Mutating a minibinder against an Alphaproteobacteria toxin

The target was a toxin from Alphaproteobacteria, or possibly one domain of it: MRRLDFARAALADLDAIYRHSLTEFGEAQADHYAGMIDAAFQLLAEFPEAGVLVPDRVDGLRRRNVGAHAILYQALTNRVRIVRLLHQRMDPNRHL

The starting binder was: NLEAANRFFDYAMDRFVDVAPRKKAVKNSKLRKKVQKKIKEAAKLREEFIRLAEEEEEEEDDDDDDHDALYTALYYLFIIIIKIKQLLRENQ

Predicted starting complex, target first:
């Protein structure tokens, strides 16, 4: 099981997602959704190649969906680095 | 940058303060031990975050990729607070 690391942009994405969920659905639902996302991170730490490679990149970026969002991450030698969390309708190449 | 990370940290710690009093009302000893363990882990993560943030004040203009350790500590502090809240909610 690889170590999880987080880029600054991933934290900013998480903050925005969590605050939106708080405003729209309340704390219990926001906490539950954050827990779903965390479980997806743990899955990627155990199975780093579970996400599909994002086309037209040289950095090995992968994508795995969770809820309404996509986790964009790198499967590195000793770690999984979470790079972004984008809404599923967003083009990853436009927002990376 | 460091300022944005500190605002996220402050939000997480404000929520932590909201849940800490609730552990005293927990009657289930198995649940109480789980909550106490996570609160101890959160305290350690808080100390690690503070240490990392102090180190980065000298390097605020550096590449953000060099600060993965800080953002990772902040994530784990955030998520452990959420897990404490969920444990308390399930039994309160």
């Amino acid at each position: 099981m690889r170590r999880l690391d987080f880029a600054r942009a991933a934290l900013a994405d998480l903050d925005a997602i969590y605050r939106h969920s708080l405003t729209e659905f309340g704390e219990a639902q926001a906490d539950h959704y954050a827990g779903m996302i965390d479980a997806a991170f743990q899955l990627l730490a155990e199975f780093p190649e579970a996400g599909v490679l994002v086309p037209d990149r040289v950095d090995g970026l992968r994508r795995r969906n969770v809820g309404a969002h996509a986790i964009l991450y790198q499967a590195l030698t000793n770690r999984v680095r979470i790079v972004r969390l984008l809404h599923q309708r967003m083009d990853p190449n436009r927002h990376l | 940058n460091l300022e944005a990370a500190n605002r996220f940290f402050d939000y997480a710690m404000d929520r932590f303060v909201d849940v800490a009093p609730r552990k005293k009302a927990v009657k289930n000893s198995k649940l109480r031990k789980k909550v106490q363990k996570k609160i101890k882990e959160a305290a350690k993560l808080r100390e690690e975050f503070i240490r990392l943030a102090e180190e980065e004040e000298e390097e605020e203009d550096d590449d953000d990729d060099d600060h993965d350790a800080l953002y990772t500590a902040l994530y784990y502090l955030f998520i452990i607070i959420i897990k404490i809240k969920q444990l308390l909610r399930e039994n309160q």

All structures and outcomes described here were predicted by a model and remain unverified by measurement.

The first trial made N1D/I82V in the starting binder, the initial baseline. Binder Asn1 grazed target Arg8, and Ile82, on helix 3, lay against target Tyr18 and Asp31. The pair was predicted to make no real difference to binding and was dropped. Asp1 remained peripheral, while the shorter Val82 exchanged target Tyr18 for Ala34, perhaps an even trade.

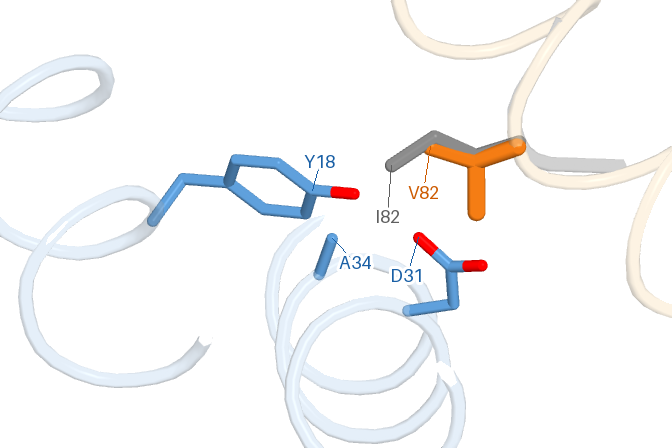
I82V, with the old side chain in gray, the new one in orange, and target Tyr18, Asp31 and Ala34 in blue. Here and below, any dashes link polar atoms that lie close in one sampled model; some don't hold up in repeat predictions, and the text doesn't count them.

Trial 2 made Y75M/I79M on helix 3. Tyr75 touched target Phe6, Leu14 and Phe41 and hydrogen-bonded to Asp38, which binder Ile79 also contacted. The computed verdict was probably no real change in affinity, so the baseline stayed. Met75 touched target Phe6, Leu11 and Leu14, and Met79 still met Asp38. New hydrophobic contact may have offset the lost hydrogen bond.

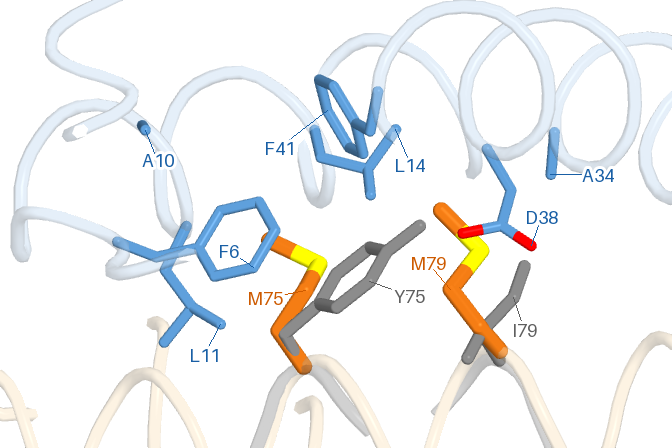
Y75M/I79M with target Phe6, Leu11, Leu14, Asp38 and Phe41.

Trial 3 made D68Y/I79W/I82Y on helix 3. Asp68 formed salt bridges with target Arg79 and Arg81, while the isoleucines touched target Asp38, Tyr18 and Asp31. The variant was predicted to lose much affinity and was discarded. All three rings found contacts, but the Asp68 bridges vanished, as did those from binder Lys83 to target Asp38 and binder Arg89 to target Glu27. Bulk apparently could not replace paired charges.

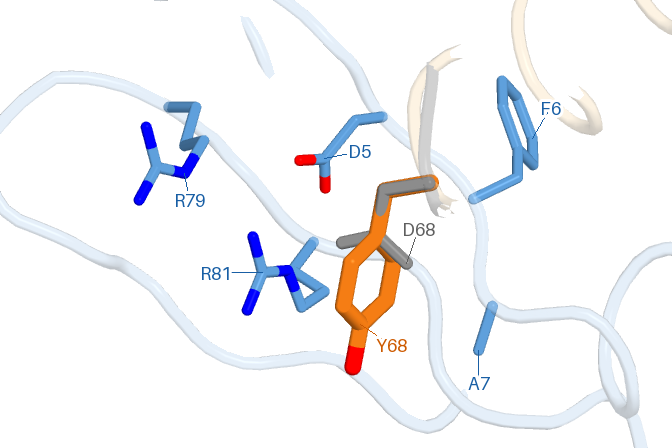
D68Y with target Asp5, Phe6, Ala7, Arg79 and Arg81.

Trial 4 made Y75W/Q86I. Tyr75 occupied the target's hydrophobic patch of Phe6, Leu14 and Phe41, and Gln86, farther along helix 3, touched target Asp31. These mutations made the design bind better in the model, and it became the baseline. Trp75 kept the patch and the hydrogen bond to target Asp38 while also resting against that residue, and Ile86 still met Asp31. The larger ring may have filled the site better, though neither mutation was tested alone.

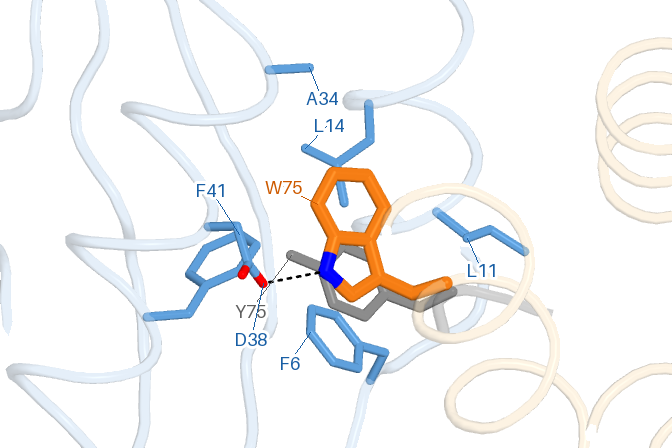
Y75W with target Phe6, Leu14, Asp38 and Phe41.

Trial 5 made Y11F/D68N/R89N. Tyr11, on helix 1, hydrogen-bonded to target Tyr18. On helix 3, Asp68 paired with target Arg79 and Arg81, and Arg89 with target Asp31. The prediction was a probable loss in affinity, and the baseline stood. Phe11 lost the hydrogen bond, Asn68 traded its bridges for a hydrogen bond to target Asp5, and Asn89 had no lasting contact. Removing the charges was the likeliest cost.

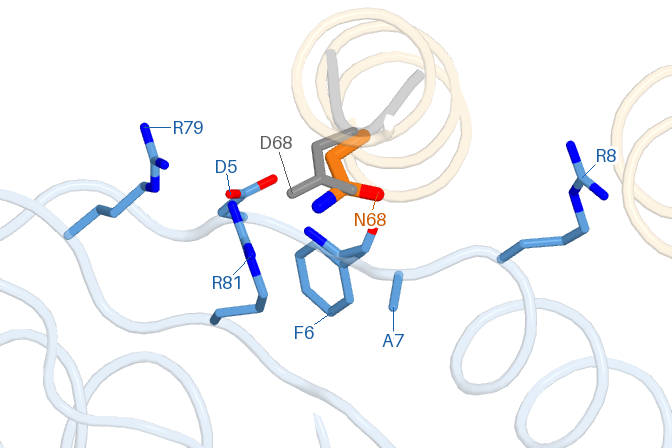
D68N with target Asp5, Phe6, Arg79 and Arg81.

Trial 6 made R15E/I79Q. Arg15, on helix 1, only brushed target Glu27, and Ile79 lay against target Ala34 and Asp38. The variant was expected to lose affinity and was set aside. Gln79 hydrogen-bonded to the backbone of target Ala34, but binder Lys83 lost its salt bridge, and Glu15 sat near target Glu27. Repulsion between the glutamates plausibly contributed.

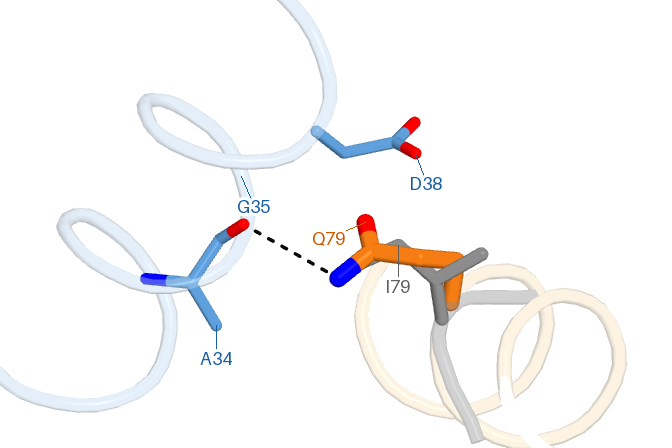
I79Q with target Ala34, Gly35 and Asp38.

Trial 7 made A4F on helix 1, where Ala4 touched only target Ala12. This mutation improved predicted binding and joined the baseline. Phe4 reached target Leu11, Ala12 and Asp15, and binder Trp75 also gained contact with Leu11. The ring probably covered surface on the target helix that a methyl group could not reach.

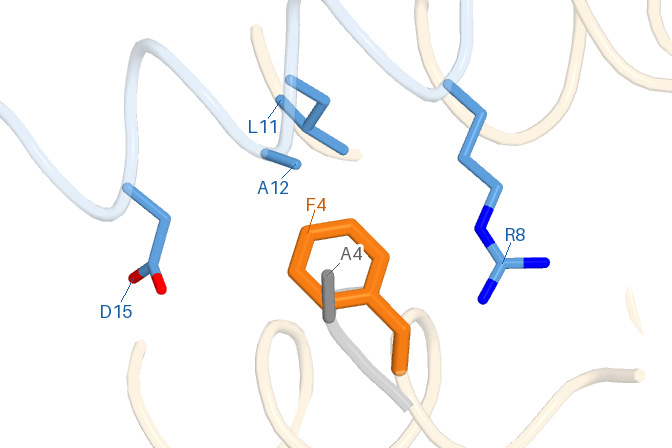
A4F with target Arg8, Leu11, Ala12 and Asp15.

Trial 8 made K83T on helix 3, where Lys83 formed a salt bridge with target Asp38. The model pointed to a loss in affinity, so lysine stayed. Thr83 made no stable contact with the target, suggesting that this position needed lysine's reach and positive charge.

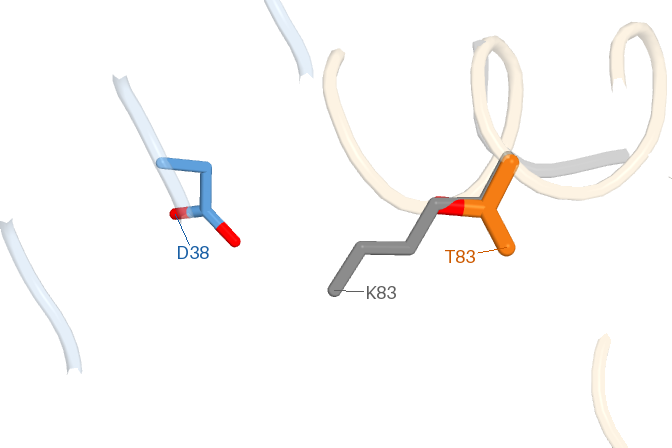
K83T with target Asp38.

Trial 9 made F4M/W75F/I86M. Phe4 covered target Leu11, Ala12 and Asp15, Trp75 filled the hydrophobic patch, and Ile86 touched target Asp31. The variant was computed to lose a great deal of affinity and was dropped. Met4 retained only target Ala12, Phe75 lost target Leu11 and the hydrogen bond to Asp38, and Met86 added target His32. Weakening two aromatic anchors together probably outweighed that addition.

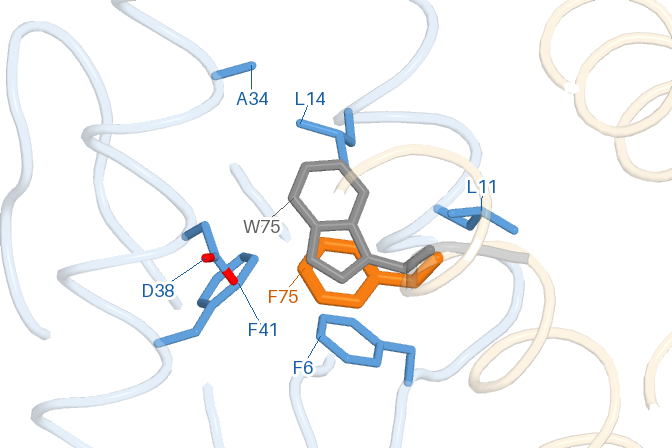
W75F with target Phe6, Leu11, Leu14, Asp38 and Phe41.

Trial 10 made I82V alone, where Ile82 contacted target Tyr18 and Asp31. It made the design bind worse in the model and was not kept. Val82 no longer reached Tyr18. Unlike in the first trial, it gained no contact with target Ala34 in return, which may explain the different outcome on this baseline.

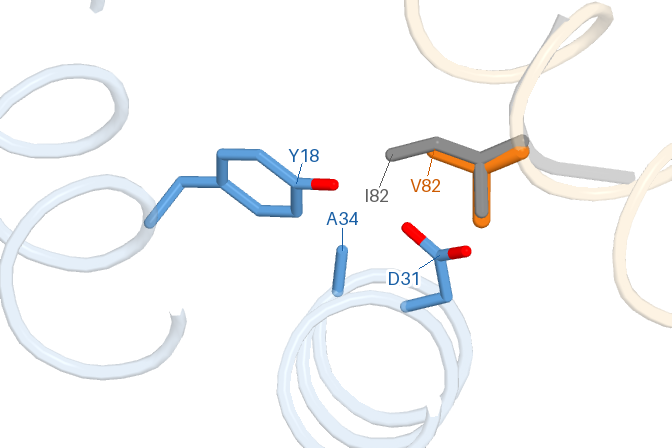
I82V with target Tyr18, Asp31 and Ala34.

Trial 11 made F8L/Y11F/F78L. Phe8, on helix 1, touched target Leu11 and Asp15, while Tyr11 and helix 3's Phe78 both met target Tyr18. The predicted result was a probable gain in affinity, and all three mutations entered the baseline. Leu8 and Phe11 kept the same partners, Leu78 only grazed target Leu11, and binder Ile82 gained target Ala34. These contacts did not readily explain the gain.

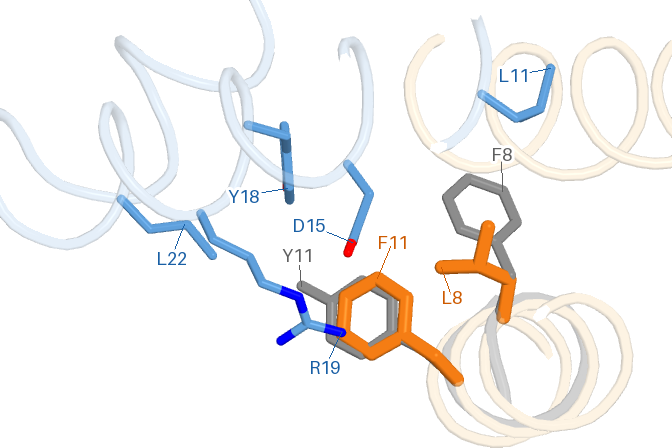
F8L/Y11F with target Leu11, Asp15, Tyr18, Arg19 and Leu22.

Trial 12 made F4V/R15G/Y76W. In this baseline, Phe4 touched target Arg8, Leu11 and Ala12, while Arg15 hydrogen-bonded to target Tyr18 and bridged Glu27 and Asp31. Tyr76, on helix 3, skimmed target Leu4. The variant was predicted to lose affinity heavily and was discarded. The binder docked differently, with Val4 against target Asp5 and Arg79, Trp76 against target Gly35, and Gly15 disengaged. Losing two helix 1 anchors may have undone the original arrangement.

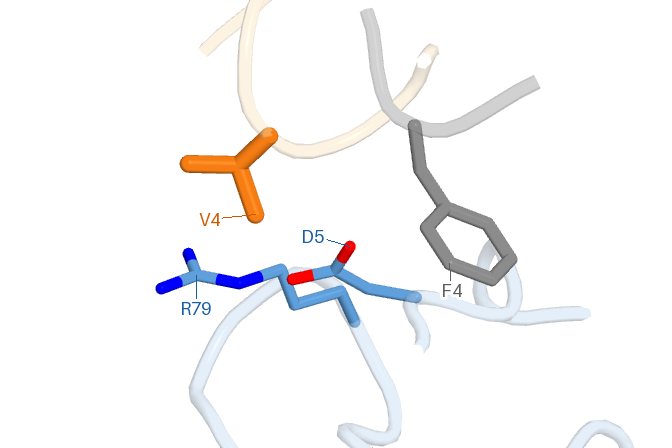
F4V with target Asp5 and Arg79, the baseline binder overlaid on the variant's pose.

Trial 13 made F4V/W75E. Phe4 rested on target Arg8, Leu11 and Ala12, and Trp75 spanned the hydrophobic patch and Asp38. The pair made predicted binding far worse and was rejected. The model could not place the binder reliably, so new contacts were unknown. A carboxylate would probably be costly among hydrophobic residues and beside an aspartate, although Val4 may have shared the blame.

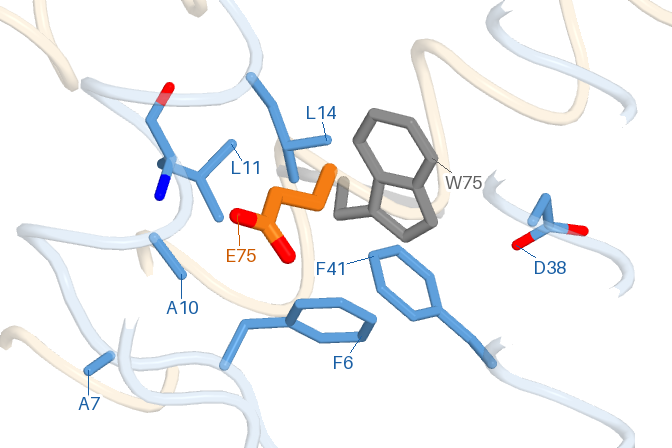
W75E overlaid on the baseline's pose, with target Phe6, Leu11, Leu14, Asp38 and Phe41.

Trial 14 made Y76F/L78F, at residues that only brushed target Leu4 and Leu11, respectively. The model suggested no real difference in affinity, and the baseline stayed. Phe76 met target Leu4 and Phe6, and Phe78 regained target Tyr18. However, binder Phe4 lost target Leu11 and binder Ile82 lost target Ala34, so the changes may have cancelled.

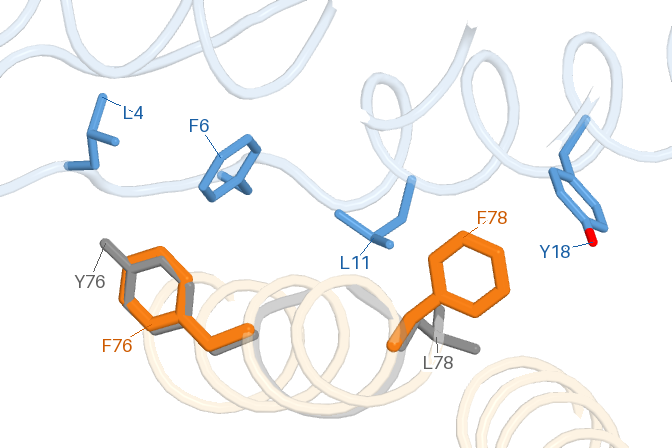
Y76F/L78F with target Leu4, Phe6, Leu11 and Tyr18.

Trial 15 made R15H/Y71W/Y76R. Arg15 engaged target Tyr18, Glu27 and Asp31, Tyr71 on helix 3 lay against target Arg8 and Leu11, and Tyr76 grazed target Leu4. The variant was expected to lose much of its affinity and was dropped. No dependable bound structure emerged. Lost salt bridges or crowding by Trp71 were possible causes, but no contacts could confirm either.

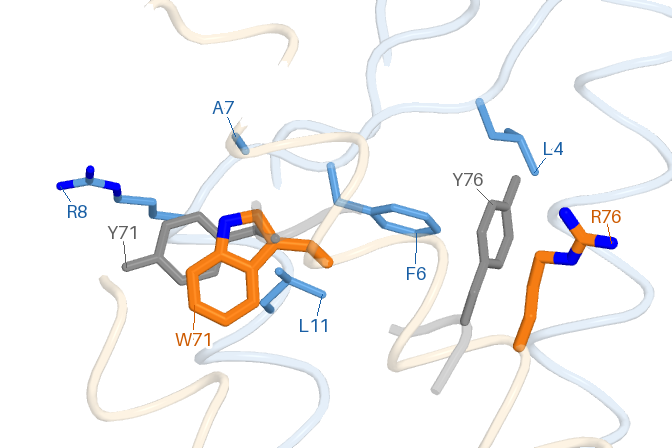
Y71W/Y76R with target Leu4, Phe6, Ala7, Arg8 and Leu11.

Trial 16 made W75F/Y76H. Trp75 covered the hydrophobic patch and hydrogen-bonded to target Asp38, while Tyr76 scarcely reached target Leu4. The mutations made modelled binding far worse and were not kept. Phe75 held target Phe6, Leu14 and Phe41 but lost Leu11 and Asp38, and His76 found no lasting partner. Poorer filling of the patch was a plausible cause, though W75F was never tested alone.

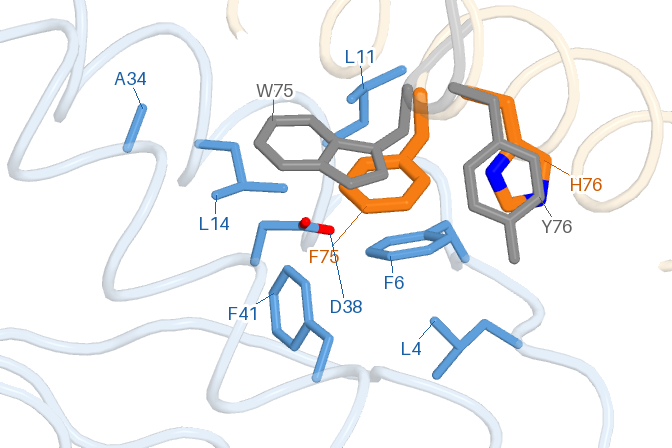
W75F/Y76H with target Leu4, Phe6, Leu11, Leu14, Asp38 and Phe41.

The best design came from trial 11, carried A4F/F8L/Y11F/Y75W/F78L/Q86I, and was predicted to bind far better than the start, with a confidently modelled interface: NLEFANRLFDFAMDRFVDVAPRKKAVKNSKLRKKVQKKIKEAAKLREEFIRLAEEEEEEEDDDDDDHDALYTALWYLLIIIIKIKILLRENQ

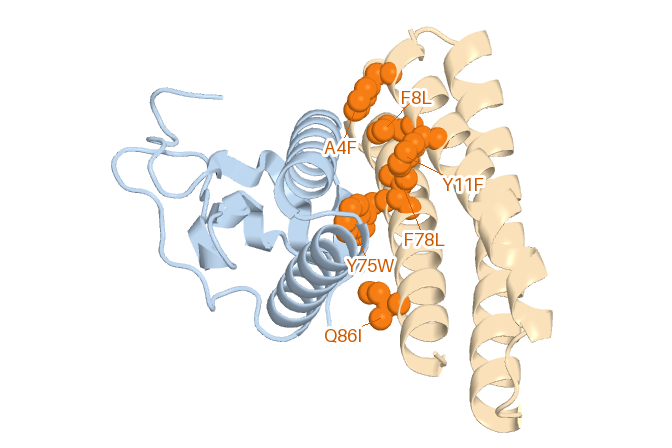
The final complex, with the target in pale blue, the binder in pale orange, and side chains that differ from the start as orange spheres.

Overall, the predictions favored large hydrophobic anchors flanked by complementary charges. Tryptophan at binder position 75 covered target Phe6, Leu11, Leu14 and Phe41 and hydrogen-bonded to Asp38, although the methionine variant suggested that this bond was not essential. Phenylalanine at position 4 covered target Leu11 and Ala12, and isoleucine at 82 reached target Tyr18 where valine fell short. Binder Leu8, Phe11, Tyr71, Ile79 and Ile86 extended the packing, and Thr72 hydrogen-bonded to the backbone of target Phe6.

Around these, the favored design placed Asp68 opposite target Arg79 and Arg81, Lys83 opposite target Asp38, and Arg15, Lys85 and Arg89 opposite target Glu27 and Asp31. The predictions disfavored variants that removed such charges, shrank the anchors at 4 and 75, put glutamate at 15 or 75, or introduced bulkier rings at 68, 71, 79 and 82, though most of those changes were tested only in combination.